Client: The target is adipose-secreted signaling protein from Pyroglyphidae: MSSNNVHHHENRVQFAEENDNLEHNSEIQIQISNELVANIHLGFLQINYKYEIKFSFESNEMIENQFDLNNSCTNDCHAQIIEIRSISKSKDDSNDNNNDNGDKLFEHQLTAHLFAFKEKFLKQTVSLLPLNPQSNKVLTFIFNARVLGKDKGTPLLKNGIQSIGYCPDDDDDEL

The starting binder is a nanobody: DVQLQASGGGSVQAGGSLRLSCVASQNILNFVAMGWYRQVPGSQRERVALIGSTKIEIAGSVEGRFTISRDNAKNSIYLQMNNLKPEDSAVYYCRAFLTYGYWGQGTQVTVSS

Backbone model:
Amino acid sequence: MSSNNVHHHENRVQFAEENDNLEHNSEIQIQISNELVANIHLGFLQINYKYEIKFSFESNEMIENQFDLNNSCTNDCHAQIIEIRSISKSKDDSNDNNNDNGDKLFEHQLTAHLFAFKEKFLKQTVSLLPLNPQSNKVLTFIFNARVLGKDKGTPLLKNGIQSIGYCPDDDDDEL
Amino acid sequence: DVQLQASGGGSVQAGGSLRLSCVASQNILNFVAMGWYRQVPGSQRERVALIGSTKIEIAGSVEGRFTISRDNAKNSIYLQMNNLKPEDSAVYYCRAFLTYGYWGQGTQVTVSS
Repeated sequence: MSSNNVHHHENRVQFAEENDNLEHNSEIQIQISNELVANIHLGFLQINYKYEIKFSFESNEMIENQFDLNNSCTNDCHAQIIEIRSISKSKDDSNDNNNDNGDKLFEHQLTAHLFAFKEKFLKQTVSLLPLNPQSNKVLTFIFNARVLGKDKGTPLLKNGIQSIGYCPDDDDDEL
Repeated sequence: DVQLQASGGGSVQAGGSLRLSCVASQNILNFVAMGWYRQVPGSQRERVALIGSTKIEIAGSVEGRFTISRDNAKNSIYLQMNNLKPEDSAVYYCRAFLTYGYWGQGTQVTVSS
């Protein structure tokens, strides 16, 4: 049962409409505010599916092992950050002349899980608390998706998103 | 702007109990989490307990002796401290998390042997 969550309707519904700059892009779109709040746009998902979401963003600070992944969520939170890796992209071995403000850059690679539990607009907010008591920074991820109902076809998932499970409604007796 | 007022500290003999209270200036359901930290002079603050929307964490050094709870109607959290030991003597601070973490003023707990 759990091994066959992927539908066989490959490539059946391709959309690239509405808000063309975001919907035409097969990549997850991310907007960062103050390096503490990331708005993440997942595009279309299908109702009652669970997804693994891999995405990355850059910032000037290391975040791997700096935040408690046992996060607090608002009521009805169906998203979780599973893993964060931070990779240094700054290579000042080339000449050592960059001692100004822009000398550190990190690429953060994240894995999250999300359950598409309601139709239409879905917004899930996950906040991670700092592990270091002297830090006052809270790192927040806001996942946005449009969730297709049962009869609306199979969405084309953005790169980095894959189905990892299906949880039917209580009235669904076929399972 | 978050304001936190901690109270309930004092002196107690080993084996005794105290209950700390922290009242917030706004609805605590808006916070990501709240918690209690403690500090002995010359040391870093350490987290003692945390209460979030879905999870409670208690530090291993006080597990089984300390309990954190929340009263939404009073915009308050509490730390019930039982079977107190001299090593629990510290200034206790409450903390609330929103986009940033905010500290209250501390309340002194002194446990005599």

Where do they meet?

Consultant: Mostly at target loops spanning Asp68 to Thr74 and Leu129 to Val138, plus strand residues such as Leu36 and Ser127. Numbering is sequential along each chain, and from here residues are the nanobody's unless marked as the target's. All structures and binding effects are computed, not measured.

In CDR3, Thr99 and Gly101 pair backbones with target Val138 and Asn136, Arg95 donates hydrogen bonds, and Phe97 and Tyr100 supply packing. Target Asp68 forms a salt bridge with framework Arg47 but also lies near the similarly charged Glu57 of CDR2. Each trial modifies the best design so far, the template.

Client: What does Arg95Trp do to the strength of the complex?

Consultant: It is predicted to weaken it greatly. Arg95 hydrogen-bonds to the backbone of target Pro133 and Ser135, whereas the variant has no reliable placement. A rigid indole probably cannot reproduce arginine's reach and multiple donors.

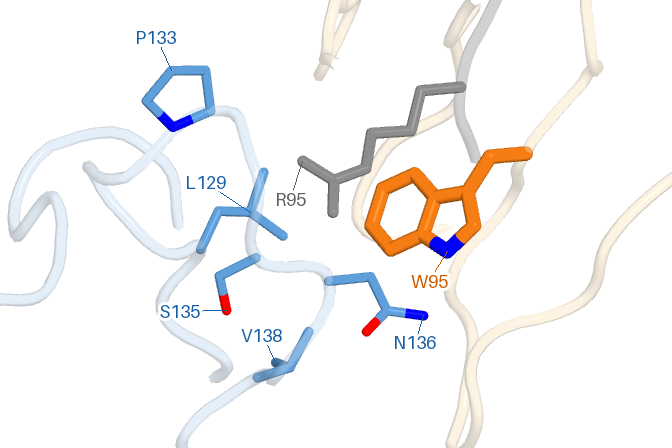
Arg95Trp near target Pro133 and Ser135, with the old side chain gray, the new one orange and target residues blue. Dashes in these pictures mark polar contacts in a single prediction; the description keeps to bonds found in a majority of the models.

Client: Characterise the effect of Thr54Arg, Lys55Arg and Glu57Leu on binding.

Consultant: Unfavourable: predicted binding suffers. In CDR2, Arg54 reaches target Cys73 and Cys77, where threonine has no steady contact. Arg55 turns a faint touch on target Asn70 into a hydrogen bond, and Leu57 removes the charge near target Asp68. These apparent gains don't explain the loss.

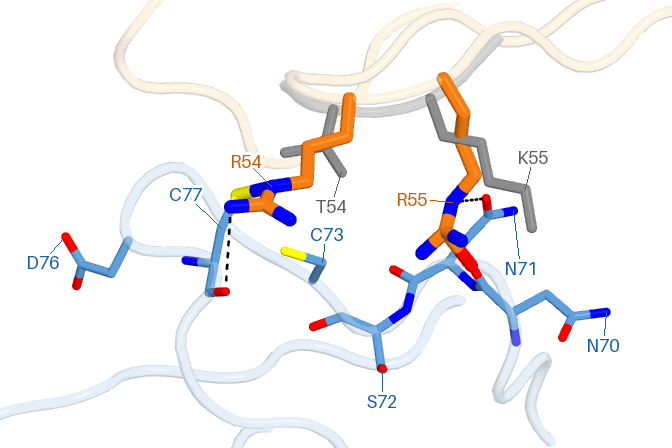
Thr54Arg and Lys55Arg with target Asn70, Cys73 and Cys77.

Client: Is Arg95Lys a gain-of-affinity substitution?

Consultant: No, it reduces predicted affinity. Lysine keeps the bond to target Ser135 and adds one to target Asn136, while Arg45 gains one to target Gln134. The bond to target Pro133 disappears, suggesting that arginine's forked head matters beyond its charge.

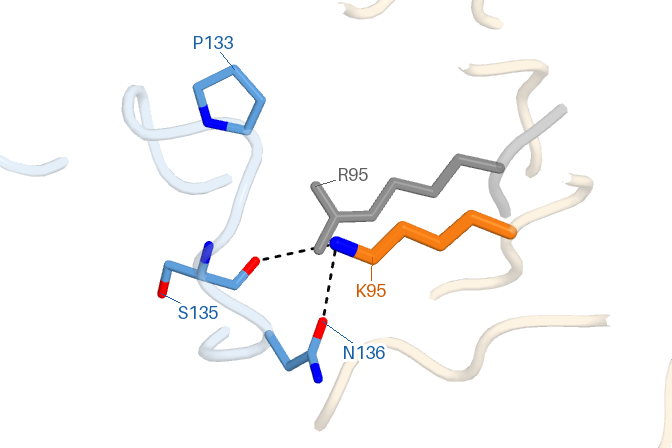
Arg95Lys with target Pro133, Ser135 and Asn136.

Client: What do Leu50Pro, Arg95Tyr and Tyr100Trp do to the complex?

Consultant: They weaken it sharply in the prediction, leaving no dependable binding geometry. In the template, Leu50 rests against target Leu129, and Tyr100 against target Leu36 and Asn136. Losing Arg95 could suffice, though proline may also distort the strand leading into CDR2.

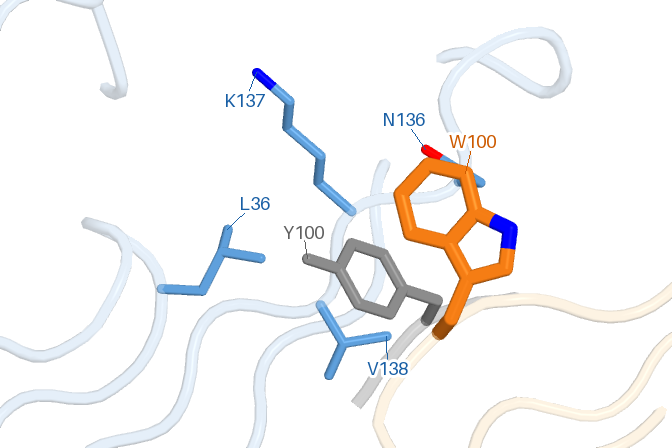
Tyr100Trp overlaid on the template's pose, with target Leu36 and Asn136.

Client: How would you characterise Ser53Tyr, Thr99Val and Gly101Ser?

Consultant: Neutral: modelled binding is essentially unaltered, so the template stays. Position 53 trades a hydrogen bond to the backbone of target Cys73 for packing on target Thr74 and Asn75. Val99 and Ser101 keep their backbone pairing and add packing on target Leu36 and Asn136, while Trp103 meets target Pro133. Gains and losses may cancel.

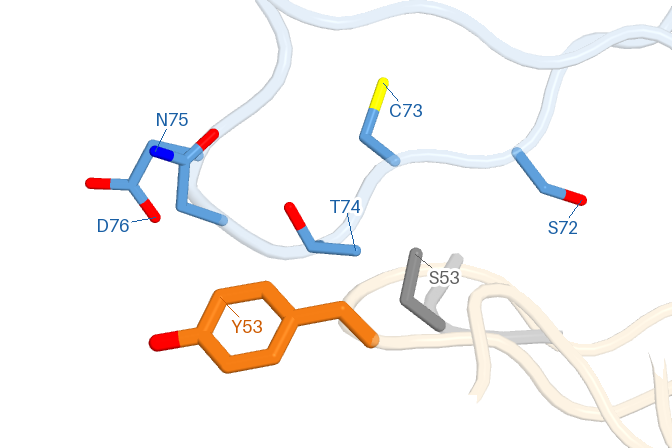
Ser53Tyr with target Cys73, Thr74 and Asn75.

Client: Do Glu57Tyr, Thr99Met and Gly101Ala gain affinity?

Consultant: Yes, predicted affinity improves, and this becomes the template. With backbone pairing intact, Met99 lies against target Leu36 and Ala101 against target Asn136. Tyr57 makes little contact but removes the charge near target Asp68. Lys55 and Trp103 gain packing on target Cys73 and Pro133, while Leu50 loosens from target Leu129. Extra nonpolar contact plausibly helps, but no substitution is isolated.

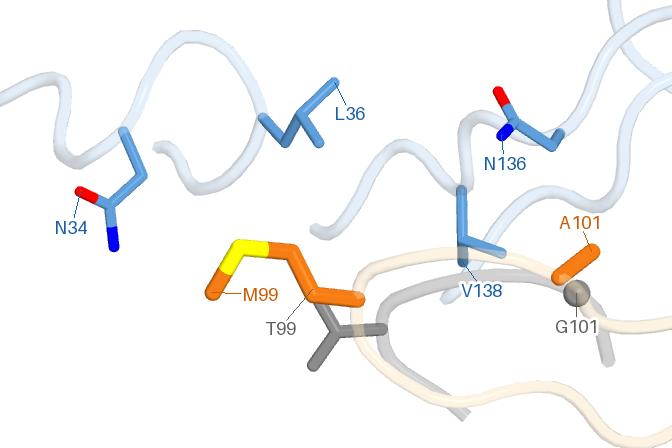
Thr99Met and Gly101Ala with target Leu36, Asn136 and Val138.

Client: What do Ala33Thr, Leu50Ile and Tyr57Met do to binding strength?

Consultant: They lower it steeply in the model, and no convincing complex emerges. All three original residues only graze the target, Ala33 of CDR1 at target Thr74. Branching near the backbone at 33 or 50 might crowd the interface, but the contacts don't settle it.

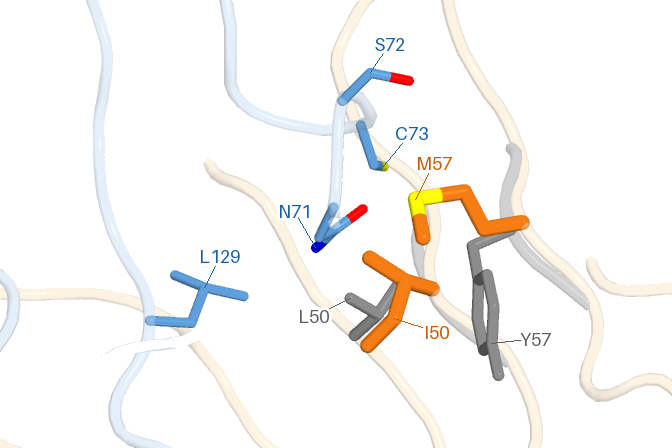
Leu50Ile and Tyr57Met overlaid on the template's pose, with target Asn71, Cys73 and Leu129.

Client: Characterise the effect of Tyr57Ser, Phe97Trp and Tyr100Phe.

Consultant: Very unfavourable: computed binding suffers badly, with no trustworthy placement. Phe97 sits against target Leu129 and Val138, where tryptophan may be too large. Position 100 also loses its hydroxyl and 57 its ring, so the cause is uncertain.

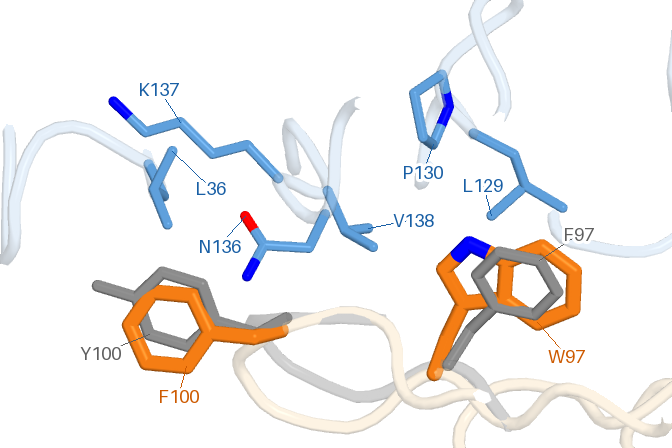
Phe97Trp and Tyr100Phe overlaid on the template's pose, with target Leu36, Leu129 and Val138.

Client: Is Ala33Tyr a gain-of-affinity substitution?

Consultant: No, it greatly reduces expected affinity. Alanine just brushes target Thr74, and with tyrosine the nanobody finds no settled position. There is probably room for a methyl group but not a ring.

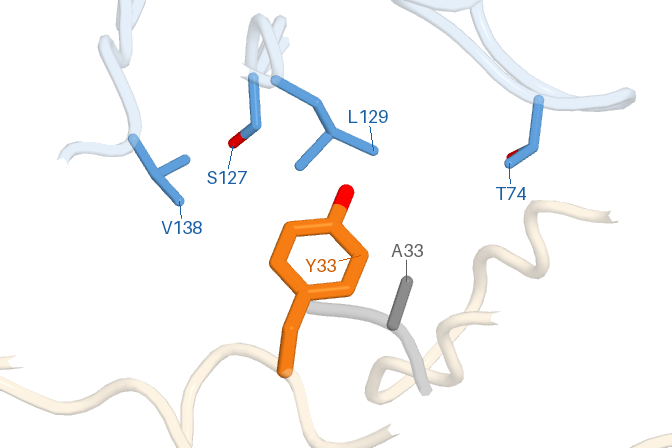
Ala33Tyr with target Thr74, Ser127 and Leu129.

Client: What do Val32Glu and Phe97Leu do to the complex?

Consultant: They are predicted to weaken it severely, leaving its geometry unresolved. Val32 nestles against target Thr74 and Ser127, so glutamate may bury an unpartnered charge. Leucine may also cover target Leu129 and Val138 less well than phenylalanine.

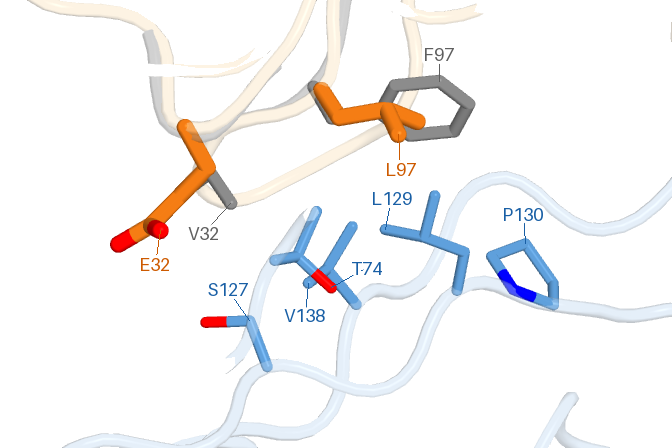
Val32Glu and Phe97Leu overlaid on the template's pose, with target Thr74, Ser127 and Leu129.

Client: How would you characterise Ala33Thr with Tyr57Glu?

Consultant: Strongly unfavourable for predicted binding. Light contacts with target Thr74, Asn71 and Cys73 give way to no reliable arrangement. The starting design accommodates Glu57, so suspicion falls on enlarging Ala33.

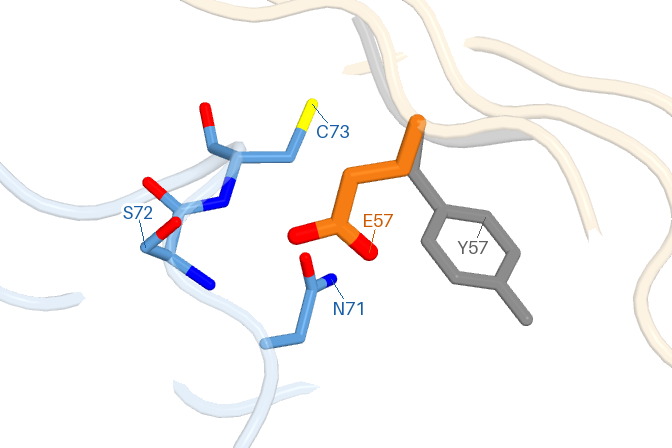
Tyr57Glu overlaid on the template's pose, with target Asn71, Ser72 and Cys73.

Client: Does Leu98Ser gain affinity?

Consultant: Yes, predicted affinity improves, and Ser98 joins the template. Either side chain only skims target Val138. Elsewhere, Arg95 gains a hydrogen bond to target Asn136, while Tyr100 loses packing there and Lys55 loses it on target Cys73. Serine may suit an exposed CDR3 position, but the contacts offer no clear explanation.

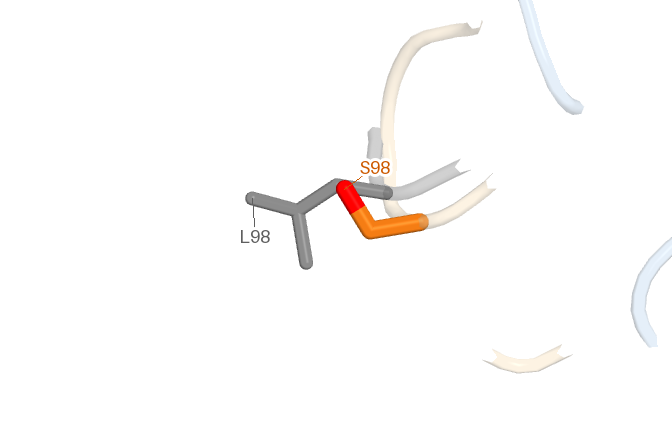
Leu98Ser, with no target residue close enough to draw.

Client: What does Phe97Tyr do to the strength of the complex?

Consultant: Nothing notable in the prediction, so Phe97 stays. Both rings lie against target Leu129, Pro130 and Val138, and the hydroxyl seems tolerated without contributing.

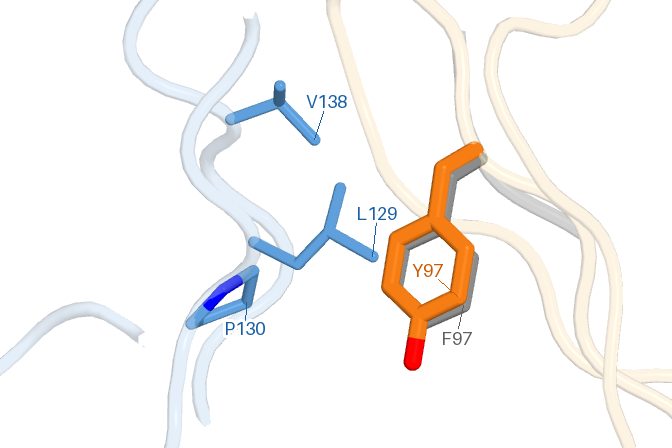
Phe97Tyr with target Leu129, Pro130 and Val138.

Client: Characterise the effect of Ser53Lys and Tyr57Glu.

Consultant: Favourable: modelled binding improves, and both enter the template. Position 53 shifts its faint contact from target Thr74 and Asn75 to target Cys73. Position 57 gives up packing on target Asn71 and again puts a negative charge near target Asp68. The benefit may be indirect: Lys55 and Tyr100 regain their packing, and Trp103 hydrogen-bonds to the backbone of target Pro133, although Arg95 releases target Asn136.

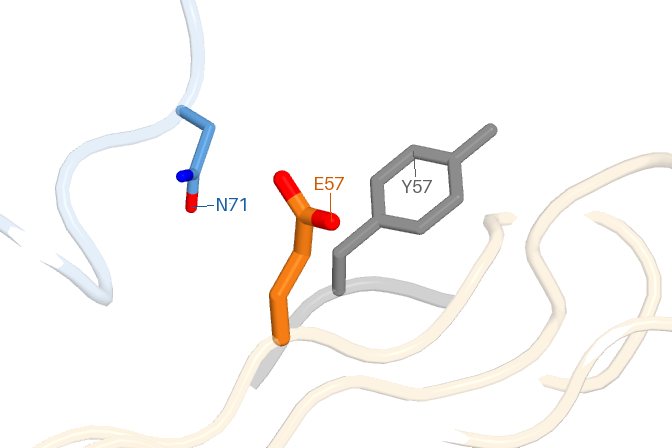
Tyr57Glu with target Asn71.

Client: Is Ala101His a gain-of-affinity substitution?

Consultant: No, predicted affinity falls sharply. Ala101 both pairs with and presses against target Asn136, and the variant has no credible docked position. Glycine, serine and alanine all fit, so histidine is probably too bulky.

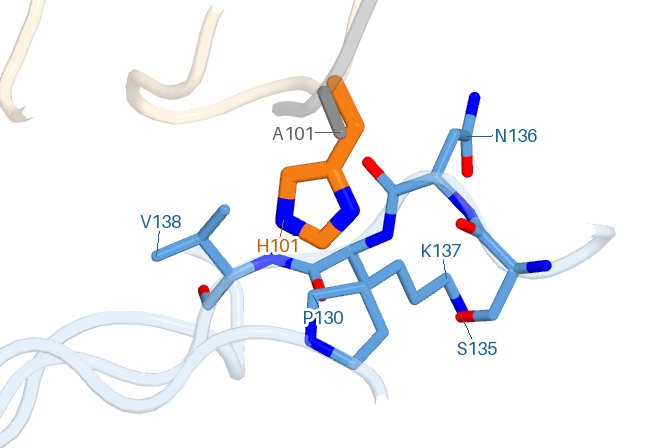
Ala101His overlaid on the template's pose, with target Ser135, Asn136 and Lys137.

Client: Which design is best overall?

Consultant: The one carrying Ser53Lys, Leu98Ser, Thr99Met and Gly101Ala, with a confidently modelled interface and far better predicted binding than the start: DVQLQASGGGSVQAGGSLRLSCVASQNILNFVAMGWYRQVPGSQRERVALIGKTKIEIAGSVEGRFTISRDNAKNSIYLQMNNLKPEDSAVYYCRAFSMYAYWGQGTQVTVSS

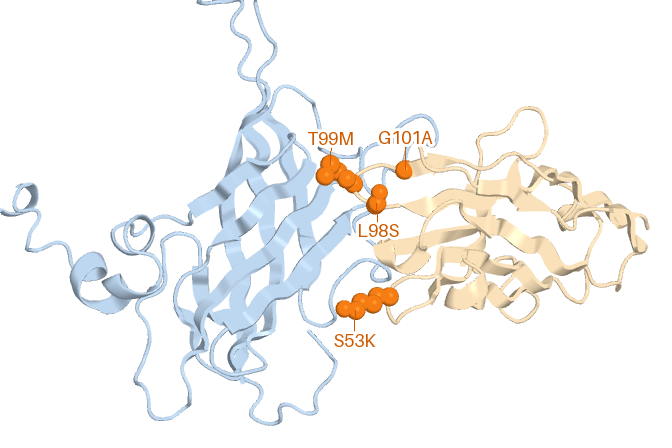
The final complex, target pale blue and binder pale orange, with side chains that differ from the start as orange spheres.

Client: What does this target want from a binder?

Consultant: The predictions favour an interface carried by CDR3: arginine at 95 for the backbone of target Pro133 and Ser135, phenylalanine or tyrosine at 97 against target Leu129 and Val138, and backbone pairing through 99 and 101. Methionine at 99, joining Tyr100 on target Leu36, and alanine at 101 appear suitable, though their gain comes in combination. Serine is preferred to leucine at 98. Around this core, Arg47 pairs with target Asp68 and Trp103 meets target Pro133, while glutamate at 57 is tolerated.

They disfavour replacing Arg95, adding bulk at 33 or 101 and, less certainly, putting a charge at 32. Extra CDR2 contacts alone do not guarantee better predicted binding.